Side-chain substitutions in a minibinder against a Thermocrispum ESAT-6-like protein

The target was an ESAT-6-like protein from Thermocrispum, with the sequence: MGGYKGEVADITNAHKNLMDVKADLDTAVNNLEAAMGEVLSQWQGTAANAFRQLMERVDEKGRSLNASLENLAVLLEKAGSTYQQMEEEGAGSFSGGSFSALDG

The starting design was a 92-residue minibinder, with the sequence: SSSRLKILIFFFMVLDIIALKQLASSRGGDDPERRERYKRRRERSMERALEYAERNGLDEAIVNELMAIAQGDDPDKAIKIVTKAALEYLDQ

A model of the two together, with the target as the first chain:
Amino acid sequence: MGGYKGEVADITNAHKNLMDVKADLDTAVNNLEAAMGEVLSQWQGTAANAFRQLMERVDEKGRSLNASLENLAVLLEKAGSTYQQMEEEGAGSFSGGSFSALDG
Amino acid sequence: SSSRLKILIFFFMVLDIIALKQLASSRGGDDPERRERYKRRRERSMERALEYAERNGLDEAIVNELMAIAQGDDPDKAIKIVTKAALEYLDQ
């Protein structure tokens, strides 16, 4: 389905899906950090280093996801503004034209 | 890709399950009530992880392998294996 409404629906769906994935990631990270906080004192250096690296990479990924969510929100805002402007111009045109004709 | 992120999330869910198994058996958690709470949390986490995998259509081979590792007898080794696998997966 092409067209402007189809593009807005696609961006809306992408934003929703990414929001859901980000929320799931945050929950999983929070649960893991709570459990791992108690375990890490028992780990040997290489395992602890690998886990620390994983958490650092996930923090980077989380920031990247937040940036993507922000970009999608901007795209939706622009699409919403364009759509409203087209409706306002159409409504103004119809109202002005029709009313003037009736007066004459 | 969002499908790669869902698998990464599953890795984290599996790590949580393994950590809770370690805590339930660990001398660091010597309180019997605390051990039972870790076991219950682990059971709920396993259920949530399997539901997540089904809901998101995750690769059954990955799910089965990770869940088998999570249910193994050596949680310390399992954490190390899964952490390294998650790092490798993230680098793709």

The site was a largely hydrophobic surface on two helical stretches of the target, one carrying Val21, Leu32 and Met36, the other Phe51, Leu54 and Val58. Trp43 lay in the loop between them, and Glu38, Gln42 and Arg57 offered polar partners. The binder met this surface mainly through helices 1 and 4, with a smaller contribution from helix 2.

All structures and binding effects described here were computed, and none was measured experimentally. Each mutant was built from, and compared with, the best design so far, termed the incumbent.

1. With methionine in place of Asp16, in binder helix 1, predicted affinity decreased. The aspartate had rested against target Asn31. Methionine also reached target Leu32 and Ala35, but binder Ala19 lost its own contact with Ala35, so the longer side chain may have competed with a neighbour for the same surface. The starting design was retained.

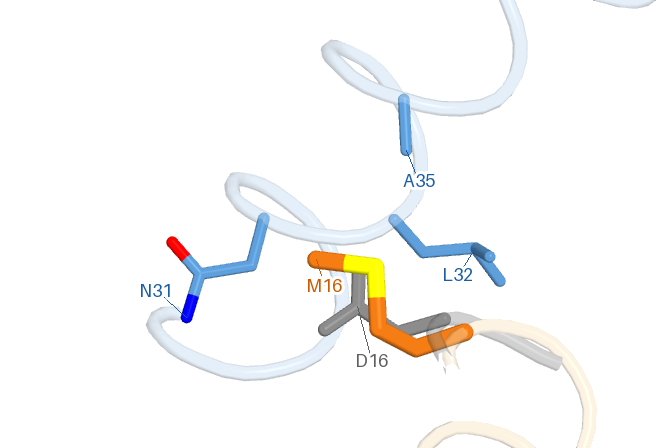
Methionine (orange) in place of binder Asp16 (gray), with target Asn31, Leu32 and Ala35 (blue). These views use one predicted model apiece and draw its polar contacts as dashes; a bond that most other predictions lack is treated as absent in the text.

2. The mutant with tyrosine in place of Leu15 (helix 1) and leucine in place of Lys84 (helix 4) was predicted to be a severely compromised binder. Leu15 had lain against target Leu32, while Lys84 only grazed target Ala50. The mutant could not be placed reliably on the target and was discarded. A bulky phenol may have crowded the interface, although neither substitution was tested alone.

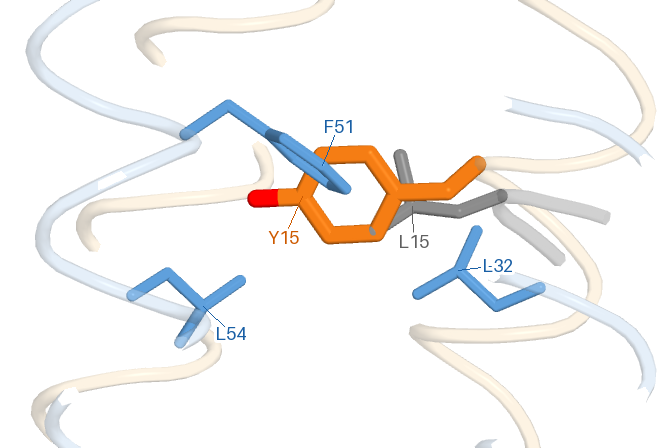
Tyrosine in place of binder Leu15, with target Leu32, Phe51 and Leu54.

3. With threonine in place of Ser26 (helix 1) and lysine in place of Tyr38 (helix 2), the binder's modelled hold was neither firmer nor looser than the incumbent's. Ser26 had hydrogen-bonded to target Gln42, and Tyr38 to target Glu38. Threonine merely brushed Gln42, and lysine found no lasting partner. These bonds probably contributed little, as is common where water competes for polar groups. Neither substitution was kept.

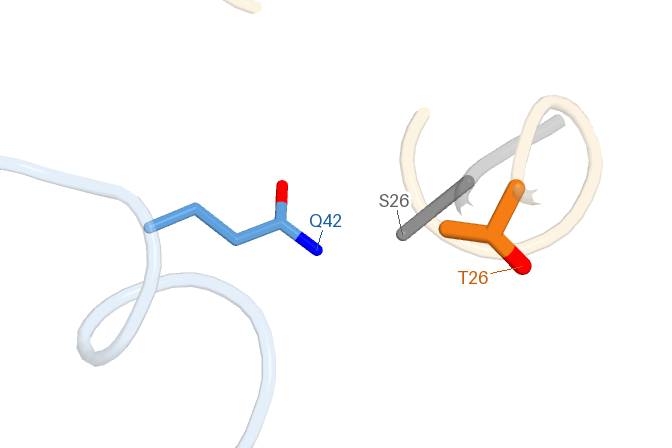
Threonine in place of binder Ser26, with target Gln42.

4. Once tyrosine stood in place of Ile79, in helix 4, the binder was expected to grip about as tightly as the incumbent. The ring kept isoleucine's contacts with target Met36 and Trp43 and added Ala47 and Phe51, while binder Arg41 formed a salt bridge with target Glu38. Contacts lost by binder Ala19, Ser26 and Lys80 may have offset these gains. Isoleucine was retained.

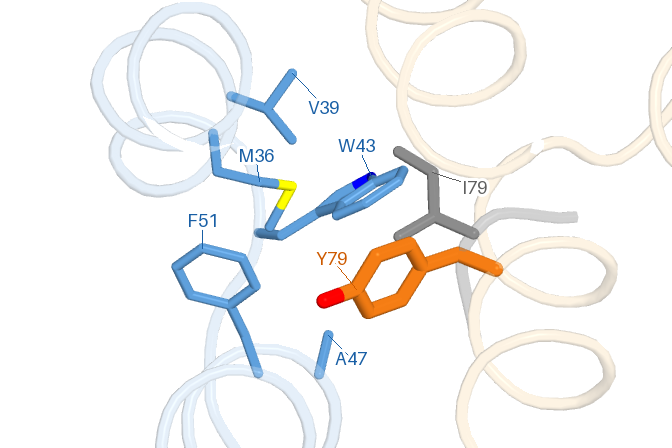
Tyrosine in place of binder Ile79, with target Met36, Val39, Trp43, Ala47 and Phe51.

5. As a result of alanine in place of Thr83, in binder helix 4, computed affinity fell. Threonine had touched target Ala50, Phe51 and Leu54, whereas alanine reached only Ala50. The smaller residue probably left hydrophobic space unfilled, a cost that a new hydrogen bond from binder Lys80 to target Thr46 did not repay. The mutant was set aside.

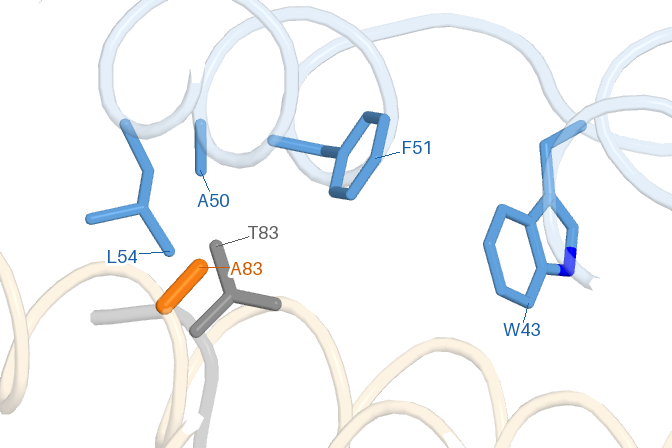
Alanine in place of binder Thr83, with target Trp43, Ala50, Phe51 and Leu54.

6. The mutant with isoleucine in place of Leu5 (helix 1) and tryptophan in place of Asp91 (helix 4) behaved in the predictions as a much poorer binder. Isoleucine preserved leucine's contacts with target Val21 and Leu65 but lost Lys61. Tryptophan gave up the salt bridge to target Arg57 for a glancing contact, and binder Gln22 parted from target Val39. Altered branching, aromatic bulk or both could have been responsible, and both substitutions were dropped.

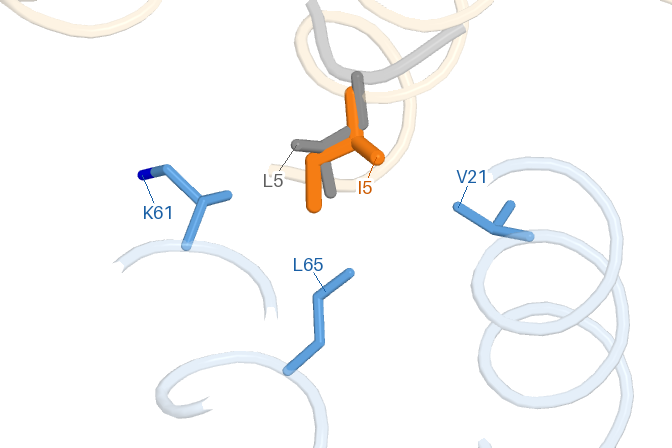
Isoleucine in place of binder Leu5, with target Val21, Lys61 and Leu65.

7. Judged against the incumbent, the mutant with asparagine in place of Tyr52 (helix 2) and serine in place of Leu87 (helix 4) had much the same predicted hold. Asparagine scarcely reached target Asp24, on which tyrosine had rested. Serine exchanged leucine's packing against target Ala50, Gln53 and Leu54 for a backbone hydrogen bond with Arg57. That bond and rearranged contacts along binder helix 1 may have compensated. The incumbent stood.

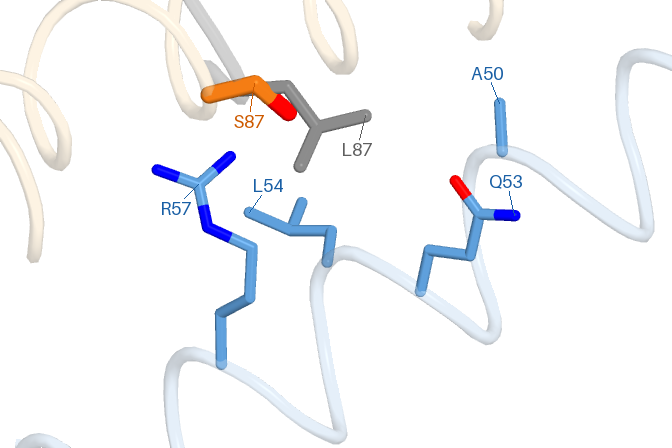
Serine in place of binder Leu87, with target Ala50, Gln53, Leu54 and Arg57.

8. Once tryptophan was put in place of Phe12, in helix 1, the binder was predicted to grip far more loosely. Phenylalanine had bridged both target helices, touching Ala28, Val29 and Leu32 on one and Leu54, Met55 and Val58 on the other. No dependable bound arrangement emerged with tryptophan, suggesting that the indole was too large for this pocket. Phenylalanine was kept.

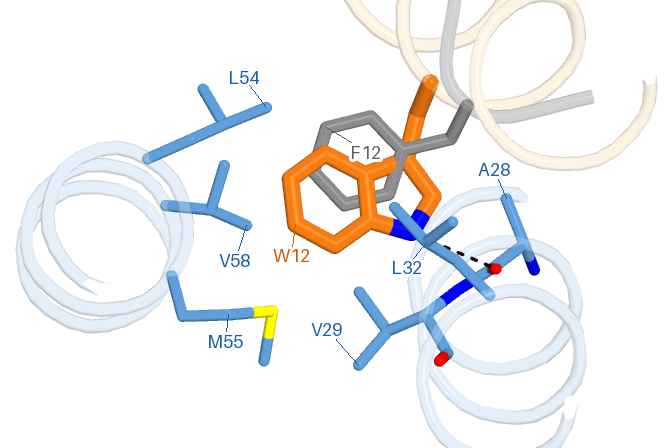
Tryptophan in place of binder Phe12, with target Ala28, Val29, Leu32, Leu54, Met55 and Val58.

9. With phenylalanine in place of binder Leu15 and glutamine in place of Lys84, predicted affinity dropped sharply. The ring reached beyond target Leu32 to Phe51 and Leu54, while glutamine lost lysine's faint contact with target Ala50. Binder Phe12, Asp16 and Ile79, however, separated from target Leu54, Asn31 and Met36, respectively. The ring may have displaced its neighbours, though a cost from losing Lys84 could not be excluded. Neither substitution was adopted.

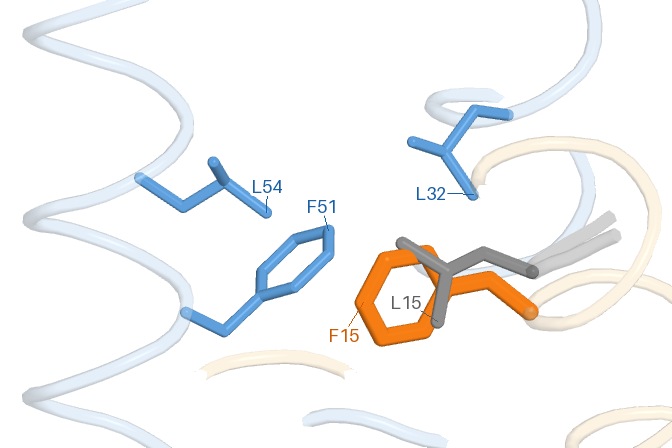
Phenylalanine in place of binder Leu15, with target Leu32, Phe51 and Leu54.

10. The mutant with alanine in place of Leu5 and isoleucine in place of Leu20, both in helix 1, was modelled as a greatly weakened binder. Leu5 had spanned target Val21, Lys61 and Leu65, but alanine only skimmed Val21. Isoleucine lost Leu20's marginal contact with target Ala35. The missing packing at position 5 was the likelier cause, although it was not isolated. The mutant was rejected.

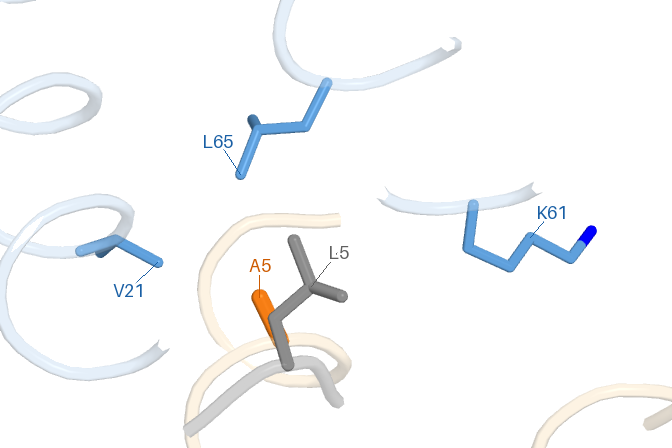
Alanine in place of binder Leu5, with target Val21, Lys61 and Leu65.

11. With threonine in place of binder Asp91, the computed hold was about as firm as the incumbent's. The salt bridge to target Arg57 gave way to a slight touch, so this ion pair appeared dispensable. Its loss alone was therefore unlikely to explain mutant 6. Aspartate was retained.

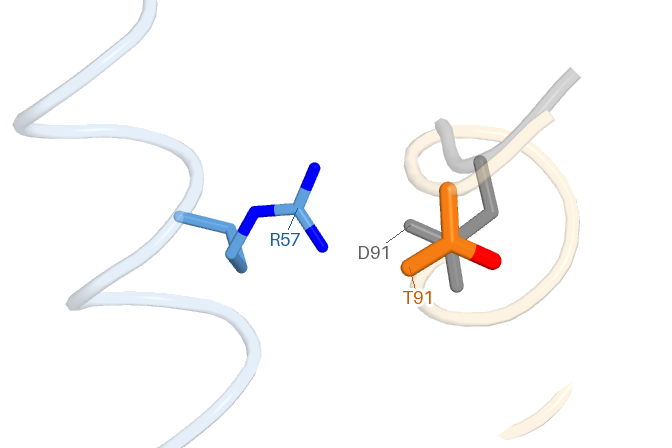
Threonine in place of binder Asp91, with target Arg57.

12. Once phenylalanine stood in place of Ile79, the binder was expected to grip more tightly than the incumbent. The ring kept target Met36 and Trp43 and gained Leu32 and Phe51. Binder Tyr38 and Arg41 made new contacts with target Glu38, while binder Ala19 and Ala86 lost their target contacts. Tyrosine had brought similar gains at Phe51 and Glu38 without predicted benefit, which suggested that this hydrophobic patch suited a ring with no hydroxyl to bury. This mutant became the incumbent.

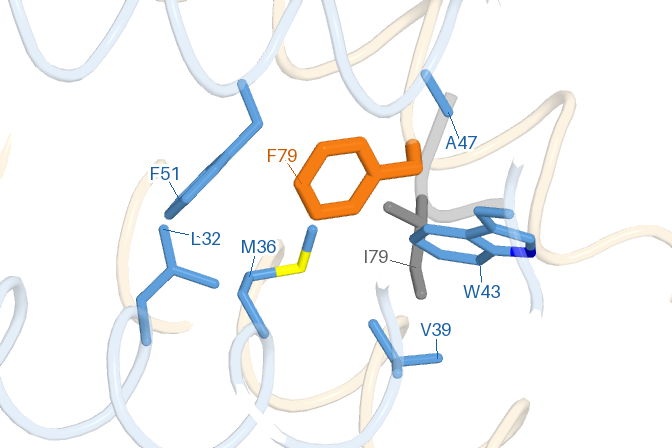
Phenylalanine in place of binder Ile79, with target Leu32, Met36, Val39, Trp43, Ala47 and Phe51.

13. As a result of leucine in place of Ser2 and glutamine in place of Asp16, both in binder helix 1, predicted affinity increased. Serine had hardly reached target Val21, whereas leucine lay against Asn17, Leu18 and Val21. Glutamine touched target Asn31 and Leu32, as aspartate had in the incumbent, and binder Leu90 gained target Val58. Added burial at position 2 was a plausible cause, but removing a charge beside target Leu32 may also have helped. Both substitutions were carried forward with Phe79.

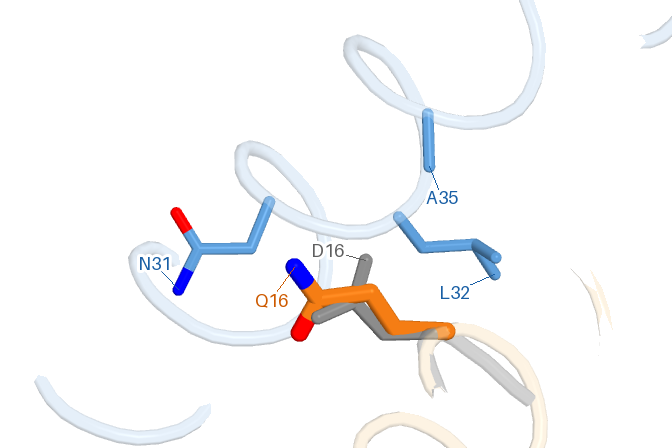
Glutamine in place of binder Asp16, with target Asn31, Leu32 and Ala35.

14. The mutant with isoleucine in place of Leu87 was predicted to be a weaker binder than the new incumbent. Both residues touched target Leu54, but isoleucine traded Arg57 for Gln53, and binder Leu90 lost target Val58. Since serine had been tolerated here in the earlier double mutant, branching near the helical backbone may have mattered more than the loss of leucine itself. The substitution was not kept.

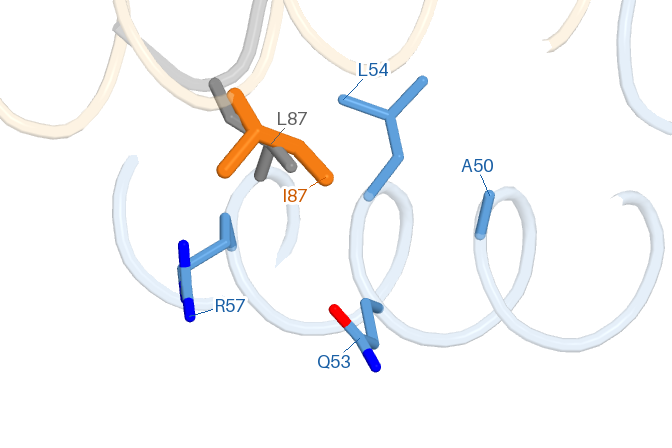
Isoleucine in place of binder Leu87, with target Ala50, Gln53, Leu54 and Arg57.

15. Judged against the incumbent, the mutant with valine in place of binder Leu15 had a far looser modelled hold. Valine still touched target Leu32, so the local contact did not explain the drop. Binder Ile9, Lys80 and Leu90 lost target Val21, Thr46 and Val58, respectively, hinting that a shorter residue less suited to helices had shifted the binder's seating. Leucine was retained.

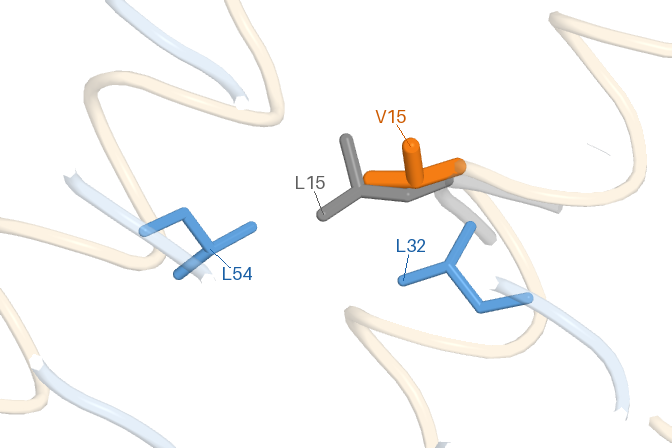
Valine in place of binder Leu15, with target Leu32 and Leu54.

16. Once leucine was put in place of Lys6, in helix 1, the binder was predicted to grip about as tightly as the incumbent. Lysine had leaned on target Val21, which leucine only grazed, and binder Tyr52 lost target Asp24. Both contacts therefore seemed minor. The incumbent was unchanged.

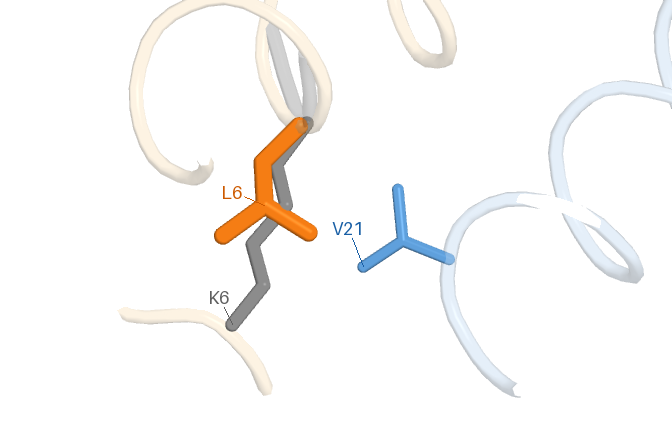
Leucine in place of binder Lys6, with target Val21.

The best design overall was mutant 13, which carried Leu2, Gln16 and Phe79 and was predicted to bind far better than the starting design, with a confidently modelled interface. Its sequence was: SLSRLKILIFFFMVLQIIALKQLASSRGGDDPERRERYKRRRERSMERALEYAERNGLDEAIVNELMAIAQGDDPDKAFKIVTKAALEYLDQ

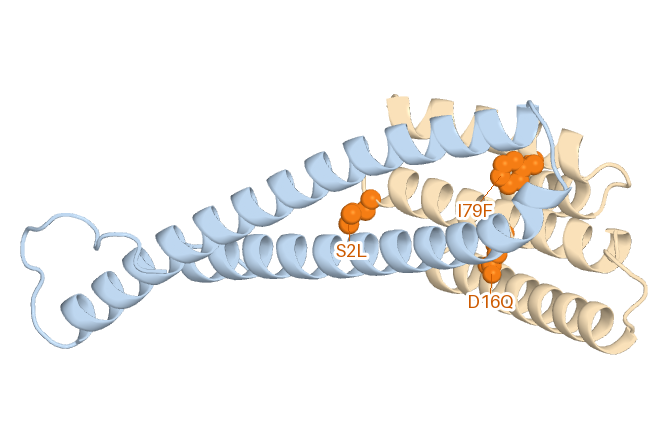
The final complex, with the target in pale blue, the binder in pale orange and the side chains that differ from the start as orange spheres.

Taken together, the predictions favored closely fitted hydrophobic side chains on binder helices 1 and 4. The centre called for phenylalanine at position 12, between the target helices, and leucine at 15, against target Leu32. Position 79 did best with phenylalanine against target Met36, Trp43 and Phe51, and position 83 needed more bulk than alanine supplied. Paired substitutions also supported leucines at 2 and 5, around target Val21, and a neutral, polar glutamine at 16. The polar contacts of binder Ser26, Tyr38 and Asp91 appeared replaceable.

The predictions argued against enlarging binder Phe12, shortening Leu15, or introducing methionine at 16 or isoleucine at 87. Less certainly, they also disfavored aromatic rings at 15 and alanine or isoleucine at 5. Reaching more target residues did not by itself improve predicted binding, which seemed to depend on each side chain fitting the space its neighbours left.